Fitting an antibody to a DUF3718 protein

The target is a DUF3718 domain-containing protein from Gammaproteobacteria, possibly a single domain of it. The binding site is mostly helical, with adjoining loops, and mixes hydrophobic and charged side chains.

Target sequence: MKPLNLCFVILFFSLPIMANEFSQANKLSKTPGFDKIKLTYEKCVLTKGVRFAKVSTLSETIKFAPLACKRELLAIRKFFLHSAFKQAVIIELVDSIRAGVEIDLINTVYKERLKYVK

The starting binder is an antibody Fv: VH: EVQLVESGGALVQPGRSLRLSCAASGFTGPPPYSHWVRQAPGKGLEWVSGIDLHGGHTGYADSVKGRFTISRDNAKNSLYLQVNSLRAEDTALYYCVKGTYDFDPETVEVNLTMYWGQGTLVTVSS VL: DIVMTQFPLSLPVTPGEPASISCRSSQSLVNIDGINLLDWYLQKPGQSPQLLIYLASDRASGVPDRFSGSGSGTDFTLKISRVEAEDVGVYYCMQLRNGYTFGQGTRLEIK

Folding the sequences together gives this model.
């Protein structure tokens, strides 16, 4: 039973194309003017995170702080939609940016909660 | 004031090559996306090619892949389209198109503006 | 390949009356984020095209509010609430889901 061989062939042919598209899309995310859009989303998520951590559980804070910043995330998504990149690549790029900001949220919330322990 | 001025269109025989140019001025910063769009006489619009600000990513319509090459020179604020192995079907007015974004962090609004040149005419006739 | 079909192809209108132009795609234009990947362009006689509506319903800068876009999925509509003489031209929809494909155009004319 070797179902993995077909999966490797499909993944192998997709990975070089996908990796090249992601590398080019990542350079696109460094386009002048985008940093303000990204910073606005980051500030929203981290600010909400610190505020919610004061009145909510850790789990609730991490879940709901990003949801309070949907408008800011939409601005990031819109920035890339008229590029020459394929839509699937743009979606994955924006999800990677969102995930990076959510990692920063987790670290910030833990730091805030540790201030009030003992 | 933003201006896009195309040049390089000519009357040529099939199989020949041309280099189309687009000179840009009036942008406060370099536009992140640049495109070529063509319109055959009496016909509709067809996207041809696009390029990012850094020149590392290019896209092409299937009808021109392998024959056309988009490039840019940021020092000269210029966009190029090398059009090789021209066919009668490539006869069209070729537009330079550039998009810019305006972002207001207080309202969280992204506003797209698209600029079009006047076009340069390529005629492929035997 | 995504096929874009506009109707009507020719639209005579009396000034001051509303106009409606339809665009249908062969595949859904909604992406995973719920964004409709469709633009509307106008080419006035003797002029270069200009963007009117992007992402189905967002008006481009400087476009009068008598222009509006609506629809989702495969069916989209551009409406002009009160047609003016300067609105004459050919209207194109364009999909952005997979490559870029224009519709064949709708020519709006004054009766």
């Amino acid at each position: 039973m070797k179902p993995l061989n077909l999966c490797f062939v499909i993944l192998f042919f997709s990975l070089p194309i996908m990796a090249n598209e992601f590398s080019q899309a990542n350079k696109l995310s460094k386009t002048p003017g985008f940093d303000k859009i990204k910073l606005t989303y980051e500030k929203c998520v981290l600010t909400k995170g610190v505020r919610f951590a004061k009145v909510s559980t850790l789990s609730e804070t991490i879940k709901f702080a990003p949801l309070a910043c949907k408008r800011e995330l939409l601005a990031i998504r819109k920035f890339f939609l008229h590029s020459a990149f394929k839509q699937a690549v743009i979606i994955e790029l924006v999800d990677s940016i969102r995930a990076g900001v959510e990692i920063d949220l987790i670290n910030t919330v833990y730091k805030e909660r540790l201030k009030y322990v003992k | 004031e933003v201006q896009l001025v195309e040049s390089g269109g000519a009357l040529v025989q099939p199989g020949r090559s041309l280099r189309l140019s687009c000179a840009a001025s009036g942008f406060t910063g370099p536009p992140p996306y640049s495109h070529w769009v063509r319109q055959a006489p009496g016909k509709g619009l067809e996207w041809v090619s696009g390029i990012d600000l850094h020149g590392g990513h290019t896209g092409y319509a299937d009808s021109v892949k392998g024959r056309f090459t988009i490039s840019r020179d940021n020092a000269k604020n210029s966009l190029y389209l090398q059009v090789n192995s021209l066919r009668a079907e490539d006869t069209a007015l070729y537009y330079c198109v550039k998009g810019t974004y305006d972002f207001d962090p207080e309202t969280v609004e992204v506003n797209l503006t698209m600029y079009w040149g006047q076009g340069t005419l390529v005629t492929v006739s035997s | 390949d995504i096929v874009m079909t506009q109707f009507p192809l020719s639209l005579p209108v009396t000034p001051g009356e509303p106009a409606s132009i339809s665009c249908r795609s062969s595949q859904s234009l909604v992406n995973i984020d719920g964004i409709n990947l469709l633009d509307w362009y106008l080419q006035k006689p003797g002029q270069s095209p200009q963007l009117l509506i992007y992402l189905a319903s967002d008006r481009a800068s400087g476009v009068p509010d008598r222009f509006s876009g609506s629809g989702s999925g495969t069916d989209f509509t551009l409406k002009i609430s009160r047609v003016e003489a300067e609105d004459v031209g050919v209207y194109y929809c364009m999909q952005l889901r997979n490559g870029y494909t224009f519709g064949q155009g709708t020519r709006l004319e004054i009766k």

Heavy-chain residues carry the prefix H:, light-chain residues carry L:, and unprefixed residues belong to the target. Numbering runs sequentially along each chain. All structures and outcomes here are computed predictions, untested by experiment. Each mutant is made from, and compared with, the best design so far, called the parent.

We begin with H:p.Pro32Val + H:p.Gly55Leu. The proline, in CDR-H1, rests on Thr31, while the glycine, in CDR-H2, has no steady contact. The predicted binding outcome, relative to the parent, is a gain. H:Val32 meets Phe79, and H:Leu55 lies against Lys27, Leu28 and Phe85. H:His54 also touches Thr31 and replaces H:Leu53 against the target's Pro32. Covering a hydrophobic patch with leucine plausibly helps, although neither mutation is tested alone. Both pass into the new parent.

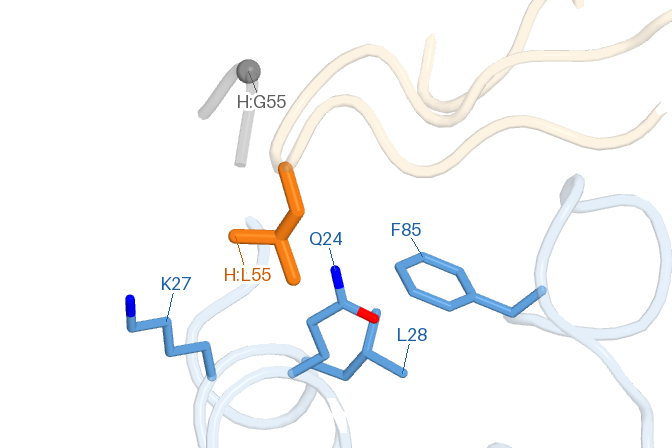
H:p.Gly55Leu beside Gln24, Lys27, Leu28 and Phe85, with the old residue gray, the new side chain orange and target residues blue. Here and below, any dashes link polar atoms that lie close in one sampled model; the text goes by what most predictions agree on, which may be fewer bonds.

In H:p.Tyr33Met + H:p.Ile51Val, the original tyrosine lies against His82 and Ser83, and the isoleucine grazes Ala84. Introduced into the parent, the pair is a predicted setback for binding. Methionine keeps only His82, and neighbouring residues lose a hydrogen bond to the His82 backbone and packing with the target's Pro32 and Leu28. A flexible chain may support this region less well than a ring.

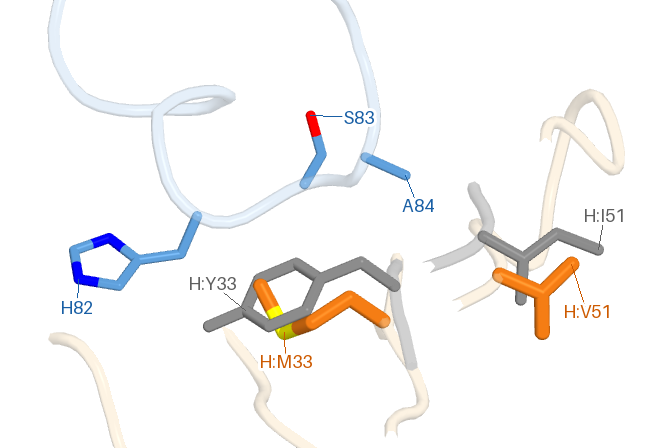
H:p.Tyr33Met + H:p.Ile51Val with His82, Ser83 and Ala84.

H:p.Tyr33His puts a smaller ring in place of the tyrosine on His82 and Ser83. Its predicted annotation is affinity-neutral, so the parent stays. Histidine keeps both contacts and hydrogen-bonds to the Phe79 backbone, suggesting that another flat ring can do the same job.

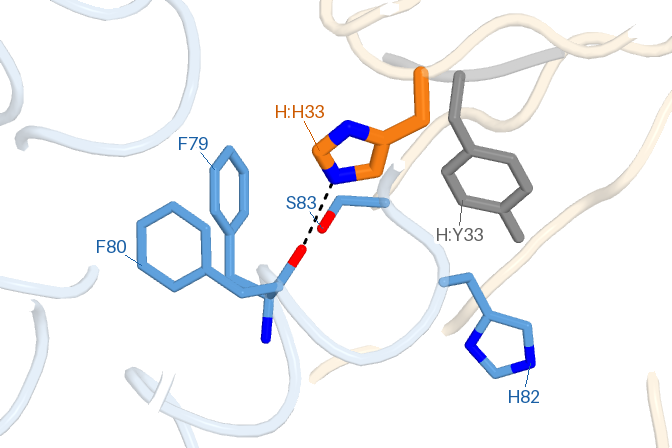
H:p.Tyr33His with Phe79, Phe80, His82 and Ser83.

H:p.Tyr33His + H:p.Tyr101Leu also replaces a CDR-H3 tyrosine that touches Phe79 and hydrogen-bonds to the backbones of Lys78 and Phe79. This form is modelled to grip about as tightly as the parent and is not kept. Leucine retains the packing without those bonds, histidine behaves as before, and H:Asp52 gains a bond to the Ala84 backbone. The lost bonds may be dispensable, or offset by the new ones.

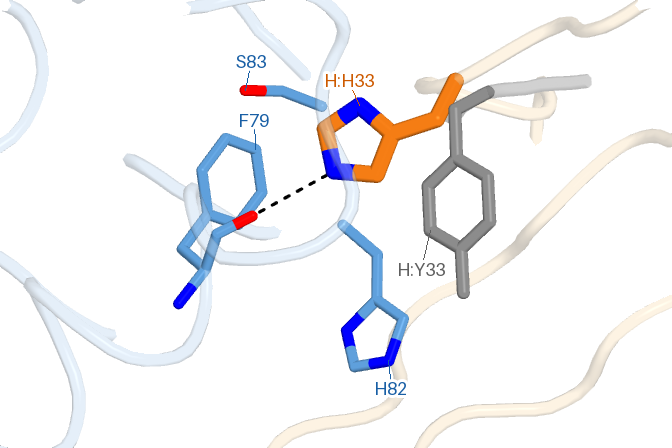
H:p.Tyr33His in the double mutant, with Phe79, His82 and Ser83.

Consider H:p.Gly50Tyr + L:p.Leu55Tyr. The glycine scarcely reaches Ala84, while the CDR-L2 leucine sits against Lys78, Leu81 and His82. So mutated, the binder is expected to bind far less strongly. H:Tyr50 meets Ala84, and L:Tyr55 keeps the leucine's partners while bonding to the Lys78 backbone. However, H:Asp52 loses Phe85, L:Ile35 loses Arg77 and L:Tyr54 loses His82. The added bulk may displace neighbours that already fit.

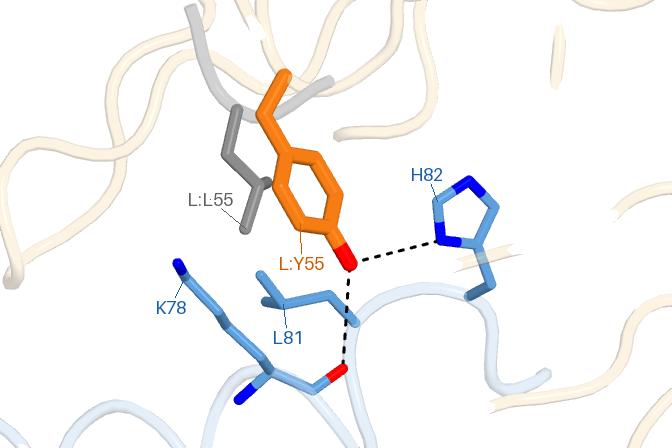
L:p.Leu55Tyr with Lys78, Leu81 and His82.

H:p.Phe103Tyr + H:p.Val108Gly alters CDR-H3, where the phenylalanine nestles against Lys36, Ile37 and Thr40, and the valine against Arg71 and Glu72. The computed outcome for binding is a large loss. Tyrosine exchanges Lys36 for Ala75, glycine only brushes Arg71 and Ala75, and some light-chain contacts with His82 disappear. A shifted ring, lost valine packing and a more flexible loop could each contribute.

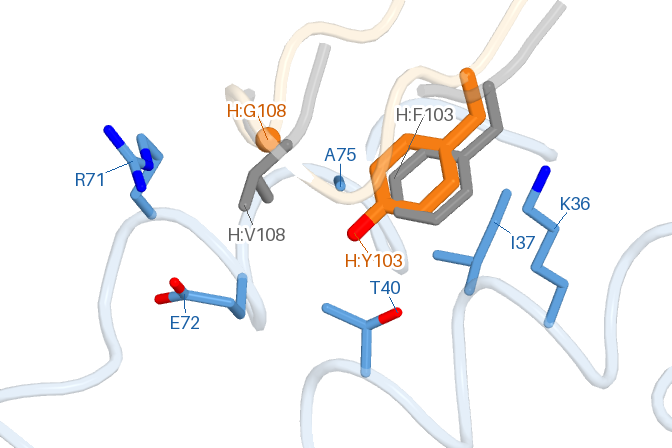
H:p.Phe103Tyr + H:p.Val108Gly with Lys36, Ile37, Thr40, Arg71, Glu72 and Ala75.

H:p.Tyr33Val + H:p.Asp52Gly replaces the ring on His82 and Ser83 and an aspartate touching Phe85. Together they are a severe setback for predicted binding. Valine still reaches both of the ring's partners, but glycine makes no lasting contact. Removing the aspartate may loosen CDR-H2, though the missing ring could matter too.

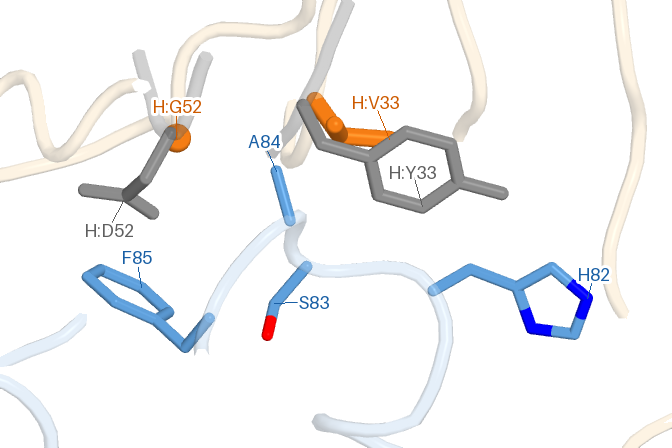
H:p.Tyr33Val + H:p.Asp52Gly with His82, Ser83, Ala84 and Phe85.

H:p.Phe103Trp changes only the ring lying on Lys36, Ile37 and Thr40. The prediction marks it as strongly affinity-reducing. Like tyrosine, tryptophan keeps Ile37 and Thr40 but trades Lys36 for Ala75. The likely lesson is that this spot between helices fits phenylalanine closely and pushes larger rings out of position.

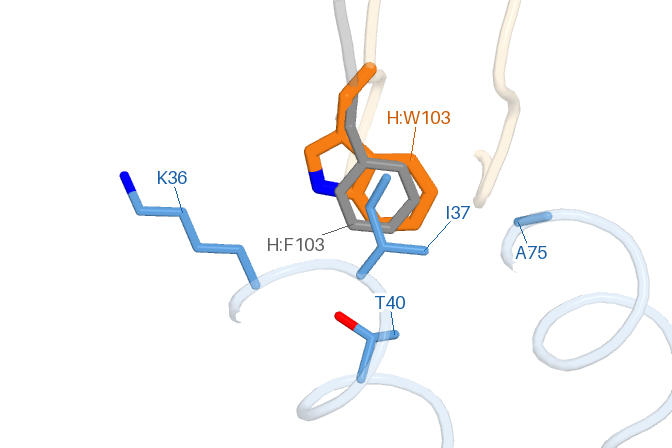
H:p.Phe103Trp with Lys36, Ile37, Thr40 and Ala75.

H:p.Tyr33His + H:p.His54Ser combines the ring swap at His82 and Ser83 with shortening a side chain that covers the target's Thr31 and Pro32. This form is predicted to hold the target about as tightly, and the parent stands. H:His33 again bonds to the Phe79 backbone, while serine hydrogen-bonds to Thr31, perhaps compensating for the lost packing.

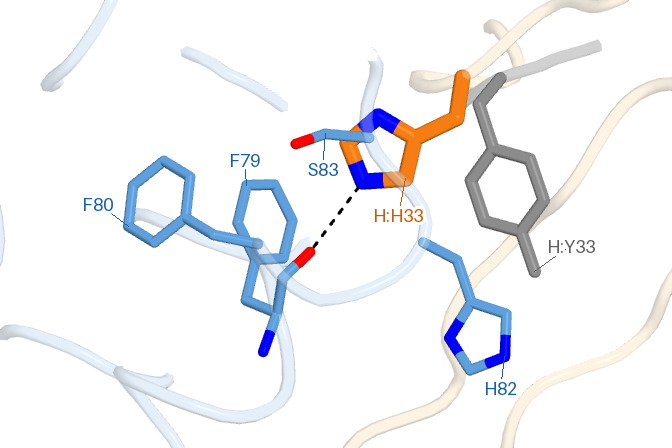
H:p.Tyr33His in this double mutant, with Phe79, Phe80, His82 and Ser83.

L:p.Tyr100Arg replaces a CDR-L3 tyrosine that hydrogen-bonds to the backbones of His82 and Ser83. With this mutation, the antibody is expected to bind about as strongly, so it is not adopted. Arginine reaches the same backbone partners, which suggests that hydrogen bonding matters more here than aromatic character.

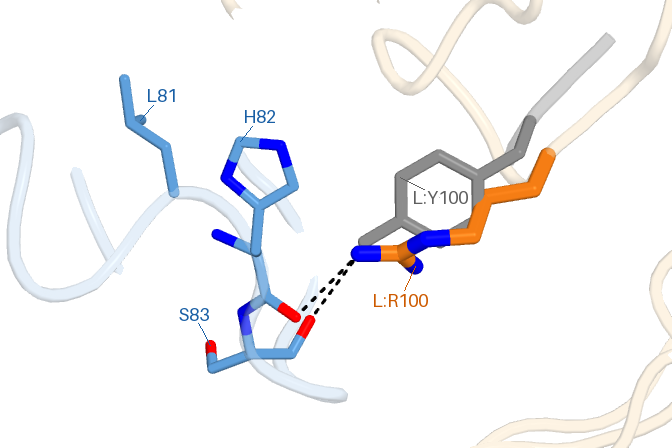
L:p.Tyr100Arg with Leu81, His82 and Ser83.

In H:p.Asp52Arg + L:p.Arg97Ile, the original aspartate contacts Phe85 and the original arginine just reaches Gln87. Against the parent, the predicted binding outcome is a large loss. The mutant cannot be placed reliably on the target, so contacts offer no explanation. Both replacements of H:Asp52 accompany large losses, hinting that it matters, but each comes with another mutation.

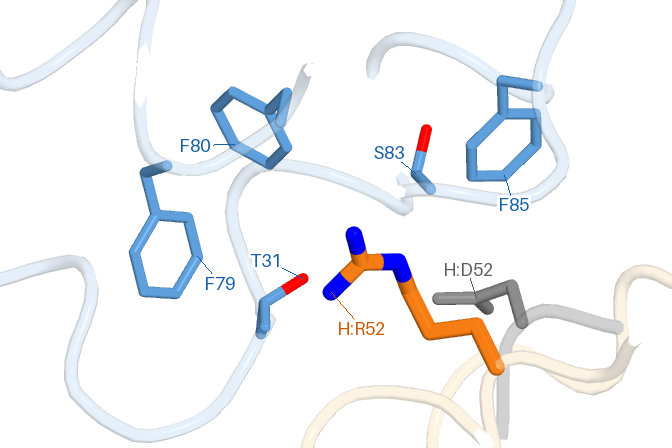
H:p.Asp52Arg with Thr31, Phe79, Phe80, Ser83 and Phe85.

H:p.Gly99Glu adds a side chain at a CDR-H3 position with no steady target contact. Introduced into the parent, it is an improvement in predicted binding and is carried forward. Glutamate lies against His82 and hydrogen-bonds to it. Around it, H:His35 gains packing with His82, H:Tyr33 bonds to the Phe79 backbone and H:Asp52 bonds to Ser83, although H:Leu112 eases off His82 and L:Ile35 leaves Leu74 and Leu81. The carboxylate probably fills unused space while giving the histidine ring a good polar partner.

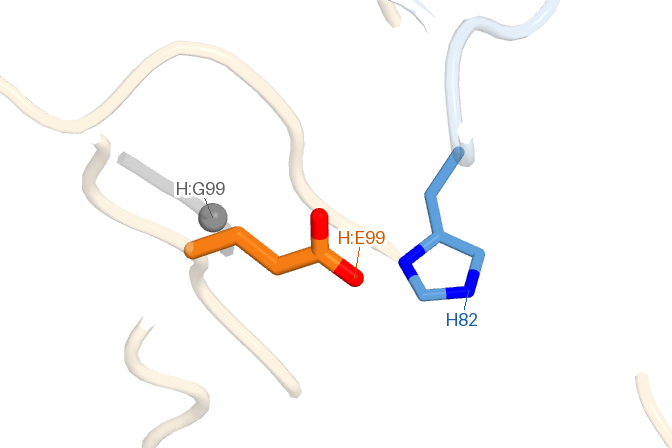
H:p.Gly99Glu with His82.

On this new parent, H:p.Leu112Val shortens a side chain that only skims Leu81 and His82. Its computed annotation is affinity-neutral, and leucine stays. Valine settles against Leu81, so either aliphatic residue seems adequate.

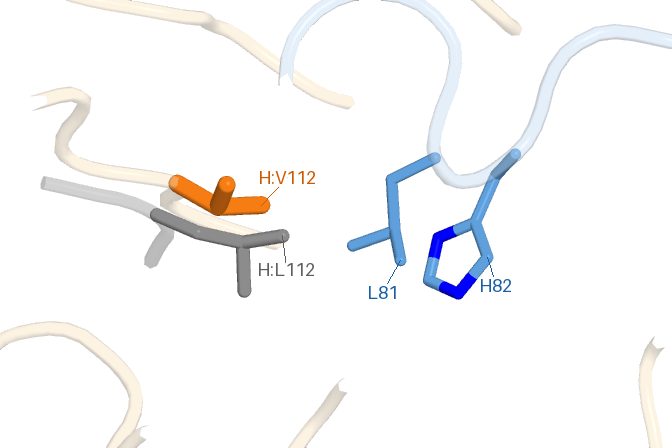
H:p.Leu112Val with Leu81 and His82.

H:p.Tyr33Phe removes the hydroxyl from a tyrosine that now bonds to the Phe79 backbone while touching His82 and Ser83. The phenylalanine form is modelled to grip about as tightly and is not retained. It loses the bond, keeps the packing and adds Phe80. As with histidine, the ring appears to be the useful feature.

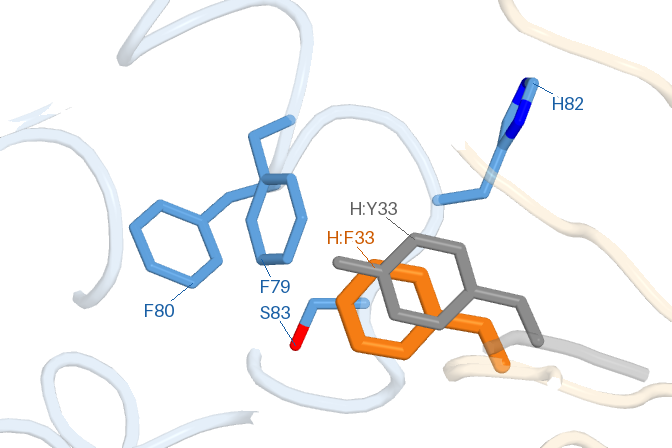
H:p.Tyr33Phe with Phe79, Phe80, His82 and Ser83.

H:p.Thr107Gln changes a residue whose backbone hydrogen-bonds to Arg71. The resulting binder is predicted to bind about as strongly, leaving the parent in place. Glutamine only grazes Arg71, and H:His35 loses its packing with His82. Those interactions apparently contribute little.

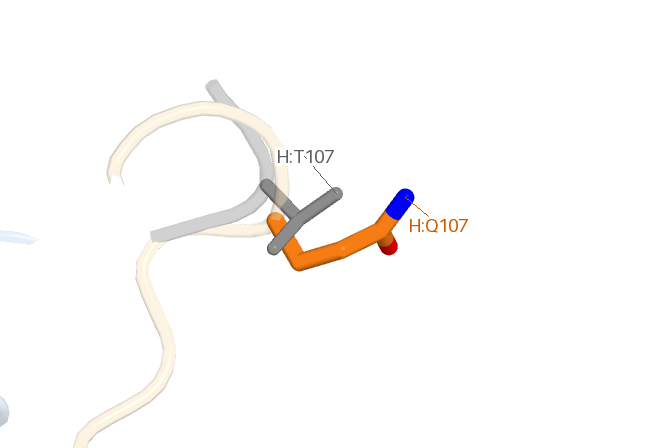
H:p.Thr107Gln, with no target residue near enough to draw.

In H:p.Thr58Asn + H:p.Tyr101Phe, the original threonine brushes Ala84, and the tyrosine rests on Phe79 and bonds to the Lys78 backbone. The predicted binding outcome is a large loss relative to the parent. Asparagine has no steady contact, while H:Phe101 meets Phe52, Ser56 and Phe64, a different target surface. Contacts with Arg77, Ser83 and Ala84 are lost elsewhere, consistent with a relocated antibody. The contacts do not explain the move, and since leucine is tolerated at H:101 in an earlier pair, the missing hydroxyl alone is a doubtful cause.

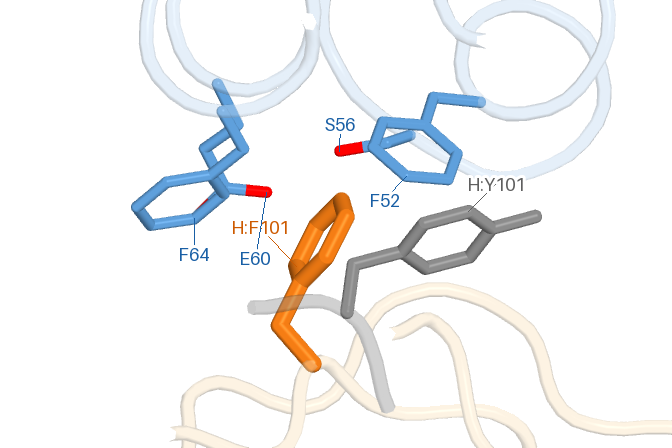
H:p.Tyr101Phe with Phe52, Ser56, Glu60 and Phe64, the parent overlaid on the mutant's pose.

The best design overall is H:p.Pro32Val + H:p.Gly55Leu + H:p.Gly99Glu. Its predicted binding is far better than that of the starting antibody, with moderate confidence in the modelled interface.

Final sequence: VH: EVQLVESGGALVQPGRSLRLSCAASGFTGPPVYSHWVRQAPGKGLEWVSGIDLHLGHTGYADSVKGRFTISRDNAKNSLYLQVNSLRAEDTALYYCVKETYDFDPETVEVNLTMYWGQGTLVTVSS VL: DIVMTQFPLSLPVTPGEPASISCRSSQSLVNIDGINLLDWYLQKPGQSPQLLIYLASDRASGVPDRFSGSGSGTDFTLKISRVEAEDVGVYYCMQLRNGYTFGQGTRLEIK

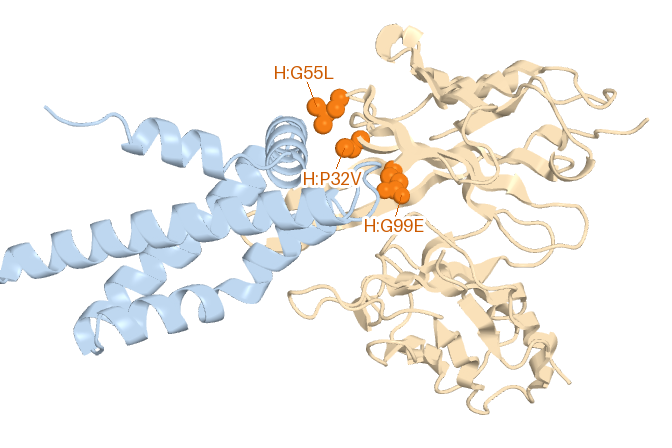
The whole final complex, with the target pale blue, the binder pale orange and side chains differing from the start as orange spheres.

The predictions favor a binder that surrounds His82 and its neighbouring backbone. Glutamate at H:99 is the only individually demonstrated gain, and it joins H:His35 and L:Asp39 as hydrogen-bonding partners of His82. Nearby, they favor a ring at H:33, whether tyrosine, histidine or phenylalanine, a hydrogen-bond donor at L:100, and probably aspartate at H:52. Around this centre, the preferred packing comes from leucine at H:55 together with valine at H:32, and from phenylalanine at H:103. The best model also keeps H:Val108 against Arg71 and Glu72, and salt bridges from L:Asp33 to Arg77 and L:Asp58 to Lys78, though no mutant probes those bridges.

The clearest thing to avoid is a larger ring at H:103. Paired mutations also caution against bulky residues at H:50 and L:55, stripping the side chain from H:52 or H:108, reversing the charge at H:52, and combining asparagine at H:58 with phenylalanine at H:101. A new contact seems to improve predicted binding only when it suits the packing already around it.